# Side-chain requirements of an antibody Fv designed against a bacterial acylphosphatase

The target is a bacterial acylphosphatase with the sequence: MEKWHYLIKGKVQGVGFRWYVLNIARRIGISGWVKNLPDGRVEIVAESEPEQLELFTENIKKGHLGQNIYQINIEKAPATGKFKDFNISFS

The starting antibody Fv is: VH: EVTLKESGPALVKPTQTLTLTCTFSGFSQLASDEALGWIRQPPGKALEWLANIARDDEKDYNPSLKNRLTISKDTSKNQVVLTMTNMDPVDTATYYCARGNSLGIGVWGQGTMVTVSS VL: DIQMTQSPSSLSASVGDRVTITCLASEDILGYLAWYQQKPGKAPKLLIYAADTLESGVPSRFSGSGSGTDYTLTISSLQPEDFATYYCQQSLLFPLTFGGGTKVEIK

Modelled complex:
């Protein structure tokens, strides 16, 4: 179990990107959250087995909104085990 | 008990701007994955999604109508408002206020019929 | 945009018949598929969400199945109150899109 922390630059706000990420995460069984940042980026925290996190990342990049992504930065750490499901966050 | 009720003009002339108000009750805040939105249905035809507004006011529009639509929410008045510019007879439809998430639209208003005619 | 193709566009059946309605998505929608029932002059009512899960209060004669691009609504034993138009809808991506509808008429 790992925790992947995403910072995503692109045309990723106001285009249904959080909705899209939410749907992919819940389909795969990823726990964590997605939120919009004030600077126009999208932030994701995702916890699962590395193979599922790779699949999650692949689906985000290959899907309909993948061409809206200019840059993805991912930092990996051990999972915290604190998330029960995947939600949109506003904090 | 969640309810949604649409209000607005029944008749609009071509080129005019339509403003529809949805008054909602039975909840204080959307869940994080929920949206309020608008869907229309021309007489005898299929449903068409128009716009959604999320809990944090992020807005999403049907791109075929994007330049004509504005959605807003005022939670202090329990209202969601849709504005649609440059109305045309093809926009004649029943307009529904709706609440849902990515699983489906669980709450619908009764709908309001809007006719666009000279 | 994800196109939803629904078939048949209409059907007639007798009370007690098994009715099957199909919905084809133009691409994989990952099970993000809902079914609605709409009676004349009324708003749509959610029947099934997530392809196969019945909404609360929906009779068990309704069932959903499918995955990927192909989805099916089944009414196992048609009742007089099931006379309605049925719509599928994908919710994976915006714009949210609906099928063209299936009008079910009871003989």
């Amino acid at each position: 179990m790992e925790k992947w922390h995403y910072l995503i630059k692109g045309k990723v706000q106001g285009v249904g990107f959080r909705w899209y990420v939410l749907n992919i995460a819940r389909r795969i069984g990823i726990s964590g959250w997605v939120k919009n940042l004030p600077d126009g980026r999208v932030e994701i925290v995702a916890e699962s087995e590395p193979e599922q996190l790779e699949l999650f990342t692949e689906n985000i990049k290959k899907g309909h909104l993948g061409q809206n992504i200019y840059q993805i930065n991912i930092e990996k750490a051990p999972a915290t085990g604190k998330f029960k499901d995947f939600n949109i966050s506003f904090s | 008990e969640v309810t949604l009720k649409e209000s607005g003009p029944a008749l609009v002339k071509p080129t005019q701007t339509l403003t529809l108000t949805c008054t909602f009750s039975g909840f204080s805040q959307l869940a994080s994955d929920e949206a309020l939105g608008w869907i229309r249905q021309p007489p005898g035809k299929a449903l068409e999604w128009l716009a959604n507004i999320a809990r944090d006011d992020e807005k999403d529009y049907n791109p075929s109508l994007k330049n004509r639509l504005t959605i807003s929410k005022d939670t202090s008045k329990n209202q969601v408002v849709l504005t649609m510019t440059n109305m045309d007879p093809v926009d004649t439809a029943t307009y529904y206020c709706a609440r849902g998430n990515s699983l489906g639209i669980g709450v619908w208003g009764q709908g309001t019929m809007v006719t666009v005619s000279s | 945009d994800i196109q939803m193709t629904q078939s048949p566009s209409s059907l007639s059946a007798s009370v007690g018949d098994r009715v099957t309605i199909t919905c084809l998505a133009s691409e994989d929608i990952l099970g993000y598929l809902a079914w609605y029932q709409q009676k004349p002059g009324k708003a749509p009512k959610l029947l099934i969400y997530a392809a196969d899960t019945l909404e609360s209060g929906v009779p068990s004669r309704f069932s959903g199945s499918g995955s990927g691009t192909d989805y099916t609504l089944t009414i196992s034993s048609l009742q007089p109150e099931d006379f309605a138009t049925y719509y599928c809808q994908q919710s994976l991506l915006f714009p949210l899109t609906f099928g063209g509808g299936t009008k079910v008429e009871i003989k």

The site centres on a target helix bearing R18, W19, Y20, L22, N23, I24, R26 and R27. Around it lie the loop from Q13 to G16, the strand residue N36, and loops carrying H64, I88 and F90. Target residues have no prefix, while H: and L: mark the binder's heavy and light chains, each numbered sequentially. Every structure and binding outcome here comes from computation, and none from experiment.

## The central helix and its neighbouring loop

The first trial makes three swaps in CDR-H3, H:G100→A/H:S102→T/H:G104→A. Neither glycine has a stable target contact, while the serine rests against W19 and hydrogen-bonds to N23. The combination seems to help predicted binding and becomes the best design so far. Threonine keeps both contacts and adds packing against N23, and L:D1 gains a backbone hydrogen bond to H64. The extra methyl group may improve the fit and the alanines may stiffen the loop, but their contributions cannot be separated.

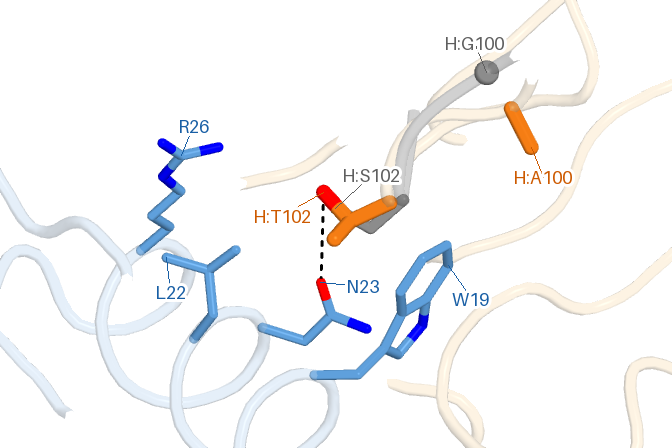
H:S102→T and H:G100→A are shown near W19 and N23, with old side chains gray, new ones orange and target residues blue. Only one of the repeated predictions is pictured each time, with dashes for its possible hydrogen bonds; the text follows the consensus of the predictions, so the two can differ.

In H:N52→E/L:Y32→F, the asparagine only grazes W19, whereas the tyrosine lies against N23 and hydrogen-bonds to its backbone. Predicted binding worsens sharply, and the pair is dropped. Phenylalanine touches N23 and R27 but has no hydroxyl for the bond, and H:T102 stops packing against N23. The glutamate still only grazes W19, so either the lost bond or an unpaired charge could be responsible.

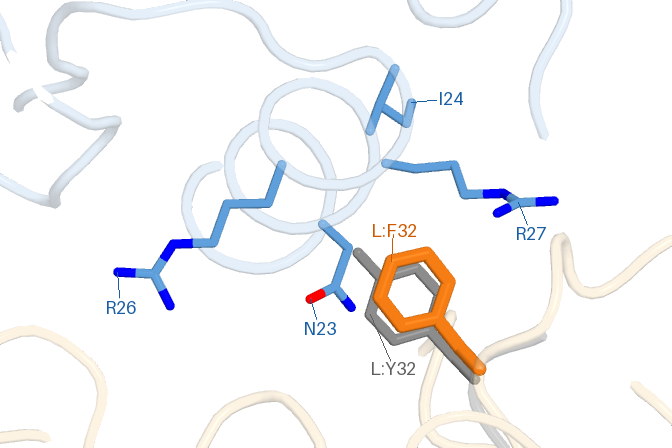
L:Y32→F is shown beside N23, I24, R26 and R27.

The next trial, H:D60→M/L:F94→H, replaces an aspartate bonded to the backbone of V15 and G16 and a phenylalanine lying against G16 and W19. The modelled grip tightens, and both swaps are carried forward. Methionine packs against V15 and G16, and histidine keeps the old ring's partners. Packing may suit this loop better than a charge that is costly to strip of water, although the histidine could also supply the gain.

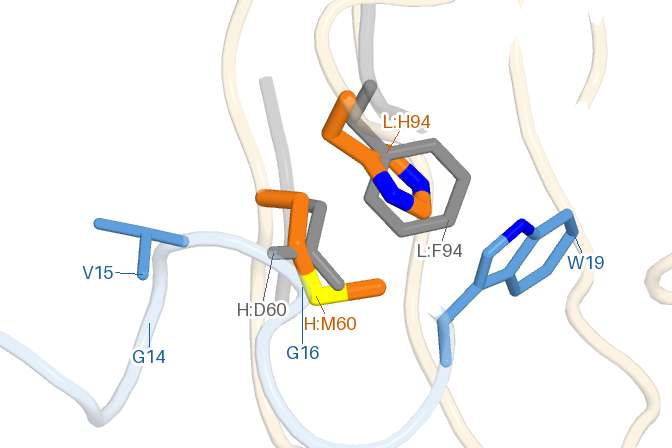
H:D60→M/L:F94→H is shown with G14, V15, G16 and W19.

H:T102→Y/L:L30→Q changes two contacts with the helix. The threonine touches W19, L22 and N23 and hydrogen-bonds to N23, while the leucine meets R27 through packing and a backbone hydrogen bond. The pair seems to hurt predicted binding badly and is discarded. Tyrosine keeps the packing without the bond, glutamine scarcely reaches R27, and H:M60 shifts from V15 and G16 to G14. New packing by H:D33 and H:A35 apparently cannot offset these losses.

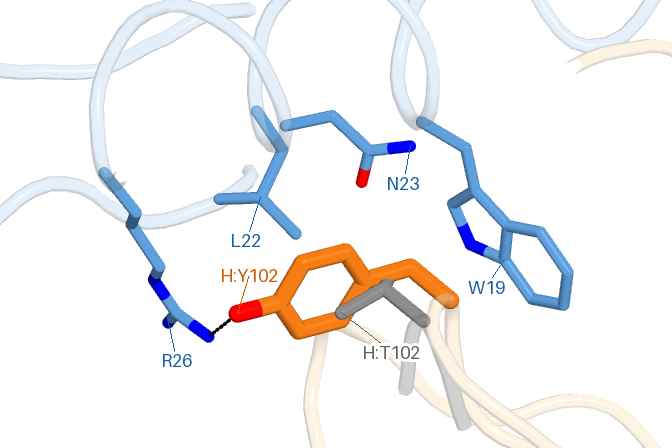
H:T102→Y is shown against W19, L22, N23 and R26.

## The R18 region and the Y20–H64 patch

In H:E58→F/L:H94→F, the glutamate forms a salt bridge with R18, hydrogen-bonds to N36 and the G14 backbone, and packs against G14. The histidine touches G16 and W19. Predicted binding becomes far worse, and neither swap is kept. The variant cannot be placed reliably, so its contacts are unknown. Since earlier designs accommodate L:F94, suspicion falls on the loss of the glutamate's polar network.

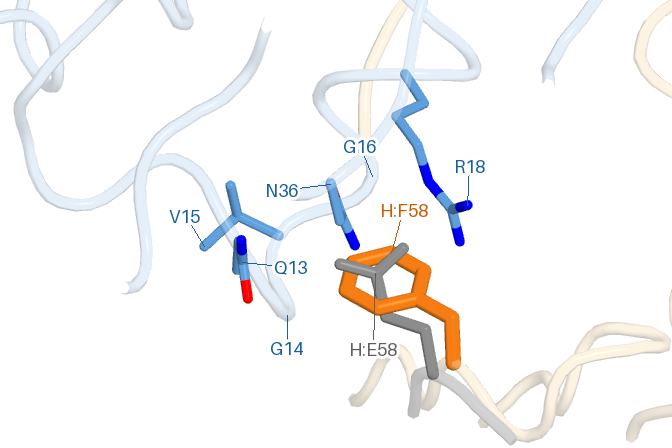
H:E58→F is laid onto the earlier design's pose near G14, R18 and N36.

H:E58→D/L:Y32→F/L:L93→I shortens that glutamate, removes the hydroxyl bonded to N23 and reshapes a leucine resting on Y20. The modelled grip loosens, leaving the best design so far unchanged. Aspartate retains the R18 salt bridge but loses G14 and N36, which suggests that reach matters as well as charge. Phenylalanine again trades the N23 bond for contact with R27, while isoleucine touches both Y20 and H64.

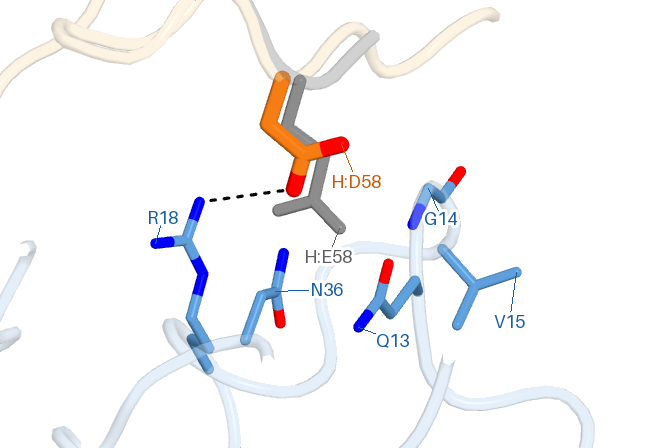
H:E58→D is shown with G14, R18 and N36.

Within CDR-L3, L:S91→Y/L:L93→F replaces a serine whose backbone bonds to W19 and N23, along with the leucine on Y20. This seems to hurt predicted binding severely and is not retained. Phenylalanine reaches Y20 and H64, but position L:91 loses its W19 bond, and H:T102 loses its W19 packing and N23 bond. Despite some new contacts elsewhere, the two rings probably disturb how the binder sits on the helix.

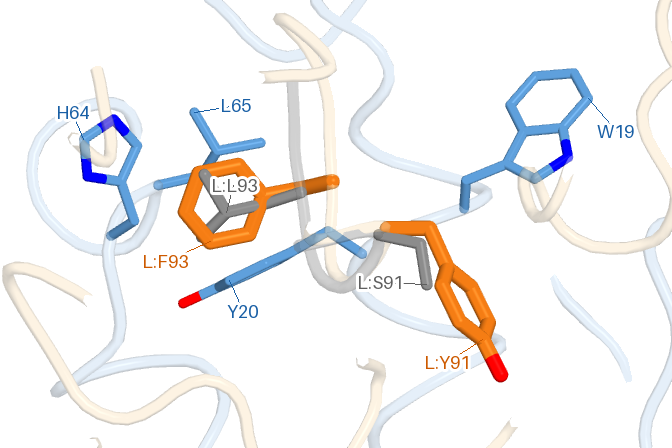
L:S91→Y/L:L93→F is shown beside W19, Y20, H64 and L65.

H:S32→N/L:L93→D alters a serine lying against I88 and F90 and the same leucine on Y20. Predicted binding worsens, so both are set aside. Yet asparagine adds a hydrogen bond to the I88 backbone, and aspartate touches Y20, H64 and L65 and bonds to H64. These contacts do not explain the result, though partly burying a carboxylate may carry a cost.

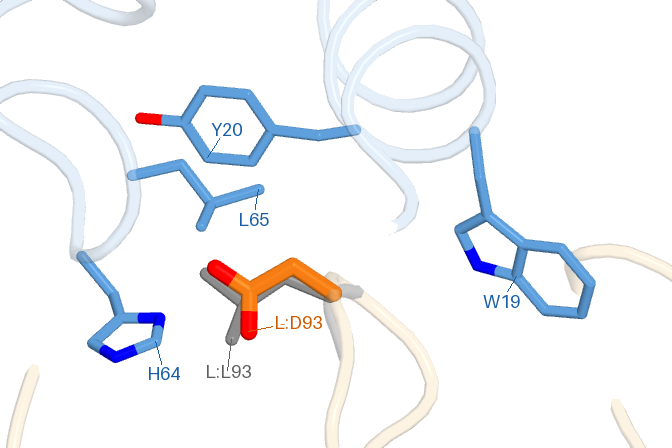
L:L93→D is shown among W19, Y20, H64 and L65.

## The CDR-H2 and CDR-L1 flanks

With H:R55→H/L:L30→F, rings replace the arginine that leans on F90 and the leucine that holds R27. The modelled grip loosens greatly, and the swaps are dropped. No dependable pose emerges, so a poor fit of rigid rings in place of more flexible side chains remains a conjecture.

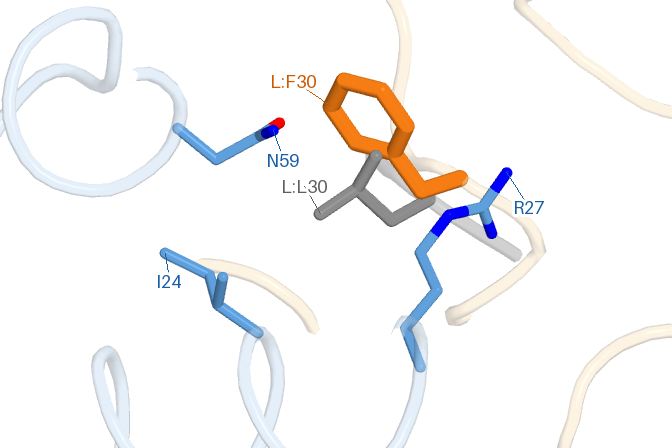
L:L30→F is shown near I24, R27 and N59.

H:E58→A/H:M60→D/L:L93→D changes the glutamate linking G14, R18 and N36, the methionine on V15 and G16, and the leucine on Y20. The set seems very harmful to predicted binding and is rejected. Its placement on the target is uncertain. Each aspartate has already appeared in a design with a defined pose, which points tentatively to the alanine, a residue unable to make the glutamate's polar contacts.

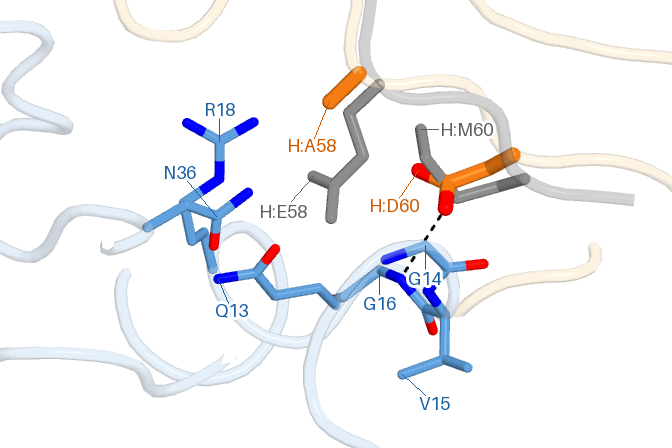
H:E58→A/H:M60→D is shown with G14, V15, G16, R18 and N36.

In H:A54→D/L:Y32→L, the alanine sits at the fringe of R18 and the tyrosine bonds to the N23 backbone. Predicted binding falls steeply, and the best design so far stands. Aspartate gains a salt bridge to R18, but leucine offers N23 only packing. The bonds from H:E58 to N36 and from L:L92 to N23 also disappear, although H:T102 gains a backbone bond to N23. A further acid near R18 may upset the existing network.

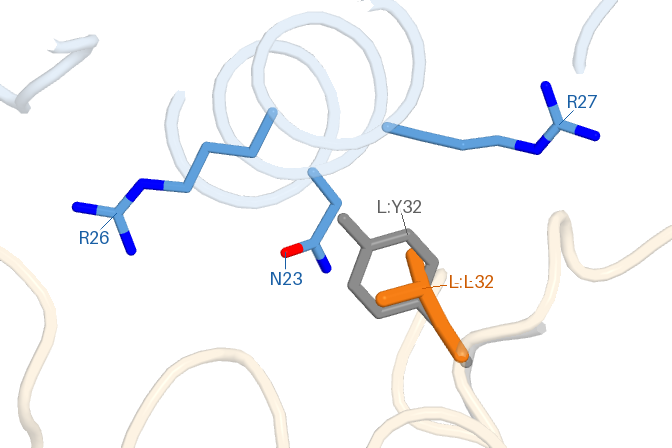
L:Y32→L is shown beside N23, R26 and R27.

The binder is next altered by H:R55→S/H:K59→E/L:Y32→R, at residues that respectively pack against F90, skim G14 and bond to the N23 backbone. Its modelled grip is much weakened, and nothing is kept. Serine loses F90, glutamate stays marginal, and arginine bonds to N23 without reproducing the backbone interaction. H:T102 also loses its N23 bond, so the damage may be spread over both chains.

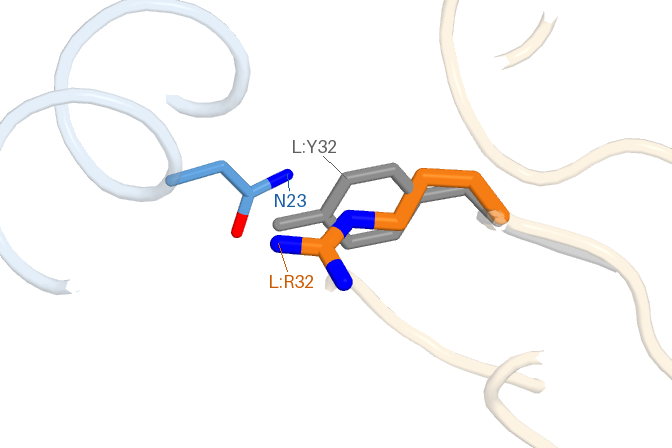
L:Y32→R is shown at N23, with the old binder laid onto the new pose.

H:D56→V/L:L30→Y/L:L92→H involves an aspartate that pairs with R18 and touches F90, the leucine on R27, and a leucine whose backbone bonds to N23. The swaps seem to hurt predicted binding greatly and are abandoned. There is no trustworthy pose to inspect, but valine cannot form the salt bridge, and the new rings may crowd the helix.

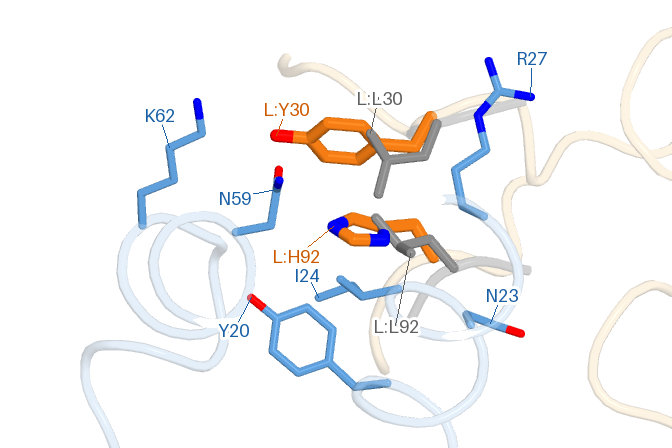
L:L30→Y/L:L92→H is laid onto the earlier design's pose near Y20, N23, I24 and R27.

H:E58→W/L:E27→Q replaces two glutamates, the first engaging G14, R18 and N36 and the second hydrogen-bonding to H64. Predicted binding deteriorates markedly, and the pair is dropped. The variant finds no reliable placement. Glutamine could in principle still bond to H64, making the bulky, uncharged tryptophan the likelier cause.

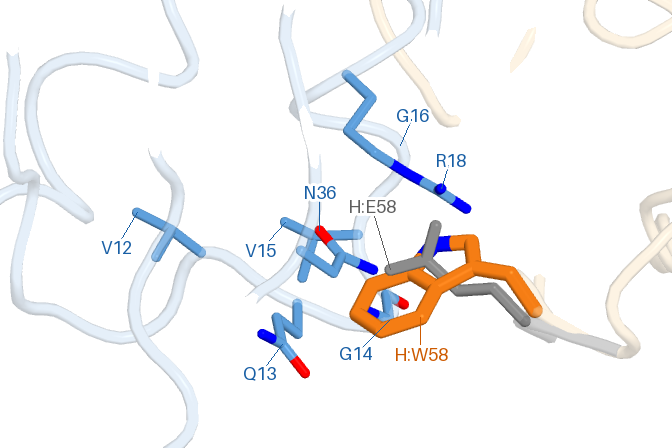
H:E58→W is laid onto the earlier design's pose beside G14, R18 and N36.

## The CDR-H1 and CDR-L3 contacts

H:S32→E/H:D33→Y changes the serine against I88 and F90 and the aspartate salt-bridged to R26. The modelled grip slackens severely, and both swaps are discarded. New contacts cannot be assigned with confidence. Plausibly, the pair deprives R26 of its counter-charge while placing an acid beside hydrophobic residues.

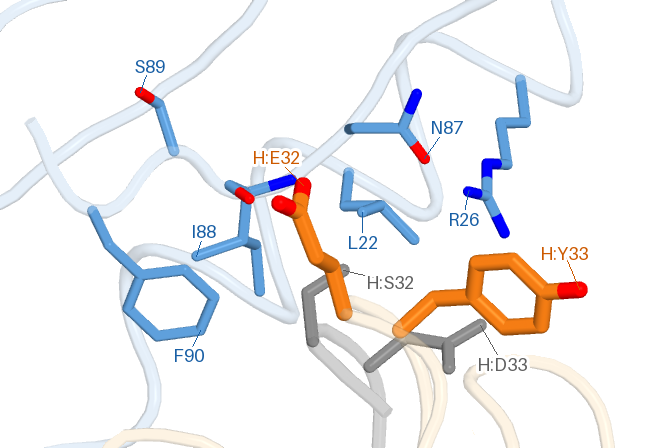
H:S32→E/H:D33→Y is shown with L22, R26, I88 and F90.

L:S91→T/L:L93→G returns to the serine whose backbone bonds to W19 and N23 and the leucine on Y20. The pair seems to help predicted binding and is carried forward. Threonine preserves both bonds, while glycine gives up Y20 and only brushes W19 and H64. L:D1 loses its H64 bond, but L:I2 now packs against H64, L:L30 against I24 and L:Y32 against R27. Removing the leucine may let the light chain settle closer, though threonine may contribute too.

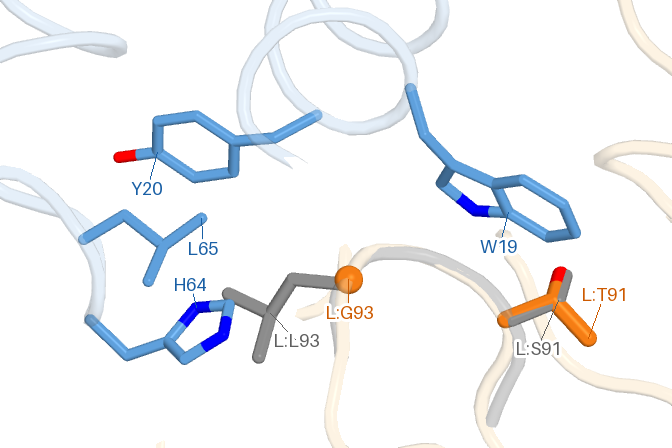
L:S91→T/L:L93→G is shown near W19, Y20, H64 and L65.

## The interface as a whole

The best design overall carries H:D60→M/H:G100→A/H:S102→T/H:G104→A and L:S91→T/L:L93→G/L:F94→H. It is predicted to bind far better than the starting design, and its interface is modelled with confidence.

Its sequence is: VH: EVTLKESGPALVKPTQTLTLTCTFSGFSQLASDEALGWIRQPPGKALEWLANIARDDEKMYNPSLKNRLTISKDTSKNQVVLTMTNMDPVDTATYYCARANTLAIGVWGQGTMVTVSS VL: DIQMTQSPSSLSASVGDRVTITCLASEDILGYLAWYQQKPGKAPKLLIYAADTLESGVPSRFSGSGSGTDYTLTISSLQPEDFATYYCQQTLGHPLTFGGGTKVEIK

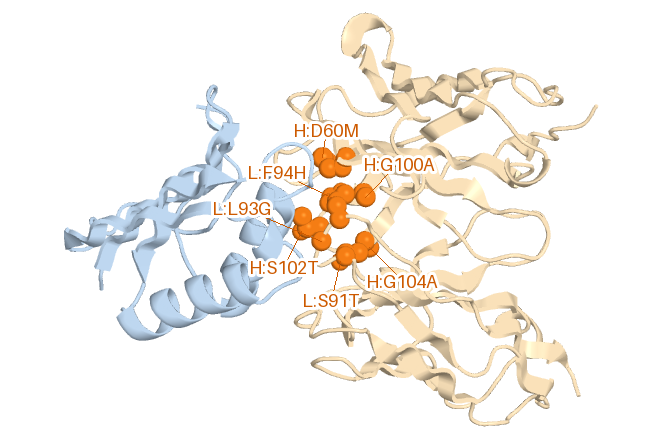
The final complex is shown with the target pale blue, the binder pale orange and the side chains that differ from the start as orange spheres.

Because every trial combines swaps, the preferences of single positions are inferences. The predictions favor acids facing the target's arginines, with H:D56 and H:E58 at R18 and H:D33 at R26. Glutamate suits H:58 because it also reaches G14 and N36, and designs with alanine, aspartate or an aromatic residue there all fare worse.

Around W19 and N23, they favor a small hydroxyl-bearing side chain at H:102, tyrosine at L:32, and a compact residue at L:91 that preserves the backbone bonds of CDR-L3. Packing surrounds this polar centre, with H:M60 on V15 and G16, L:H94 on G16 and W19, L:L30 on I24 and R27, and H:S32 and H:R55 on F90. At L:93, glycine alongside L:T91 is preferred to the larger residues tried.

The predictions argue against removing the paired acids, introducing large rings along the helix, or gaining a local contact at the expense of the hydrogen bonds to N23 and N36.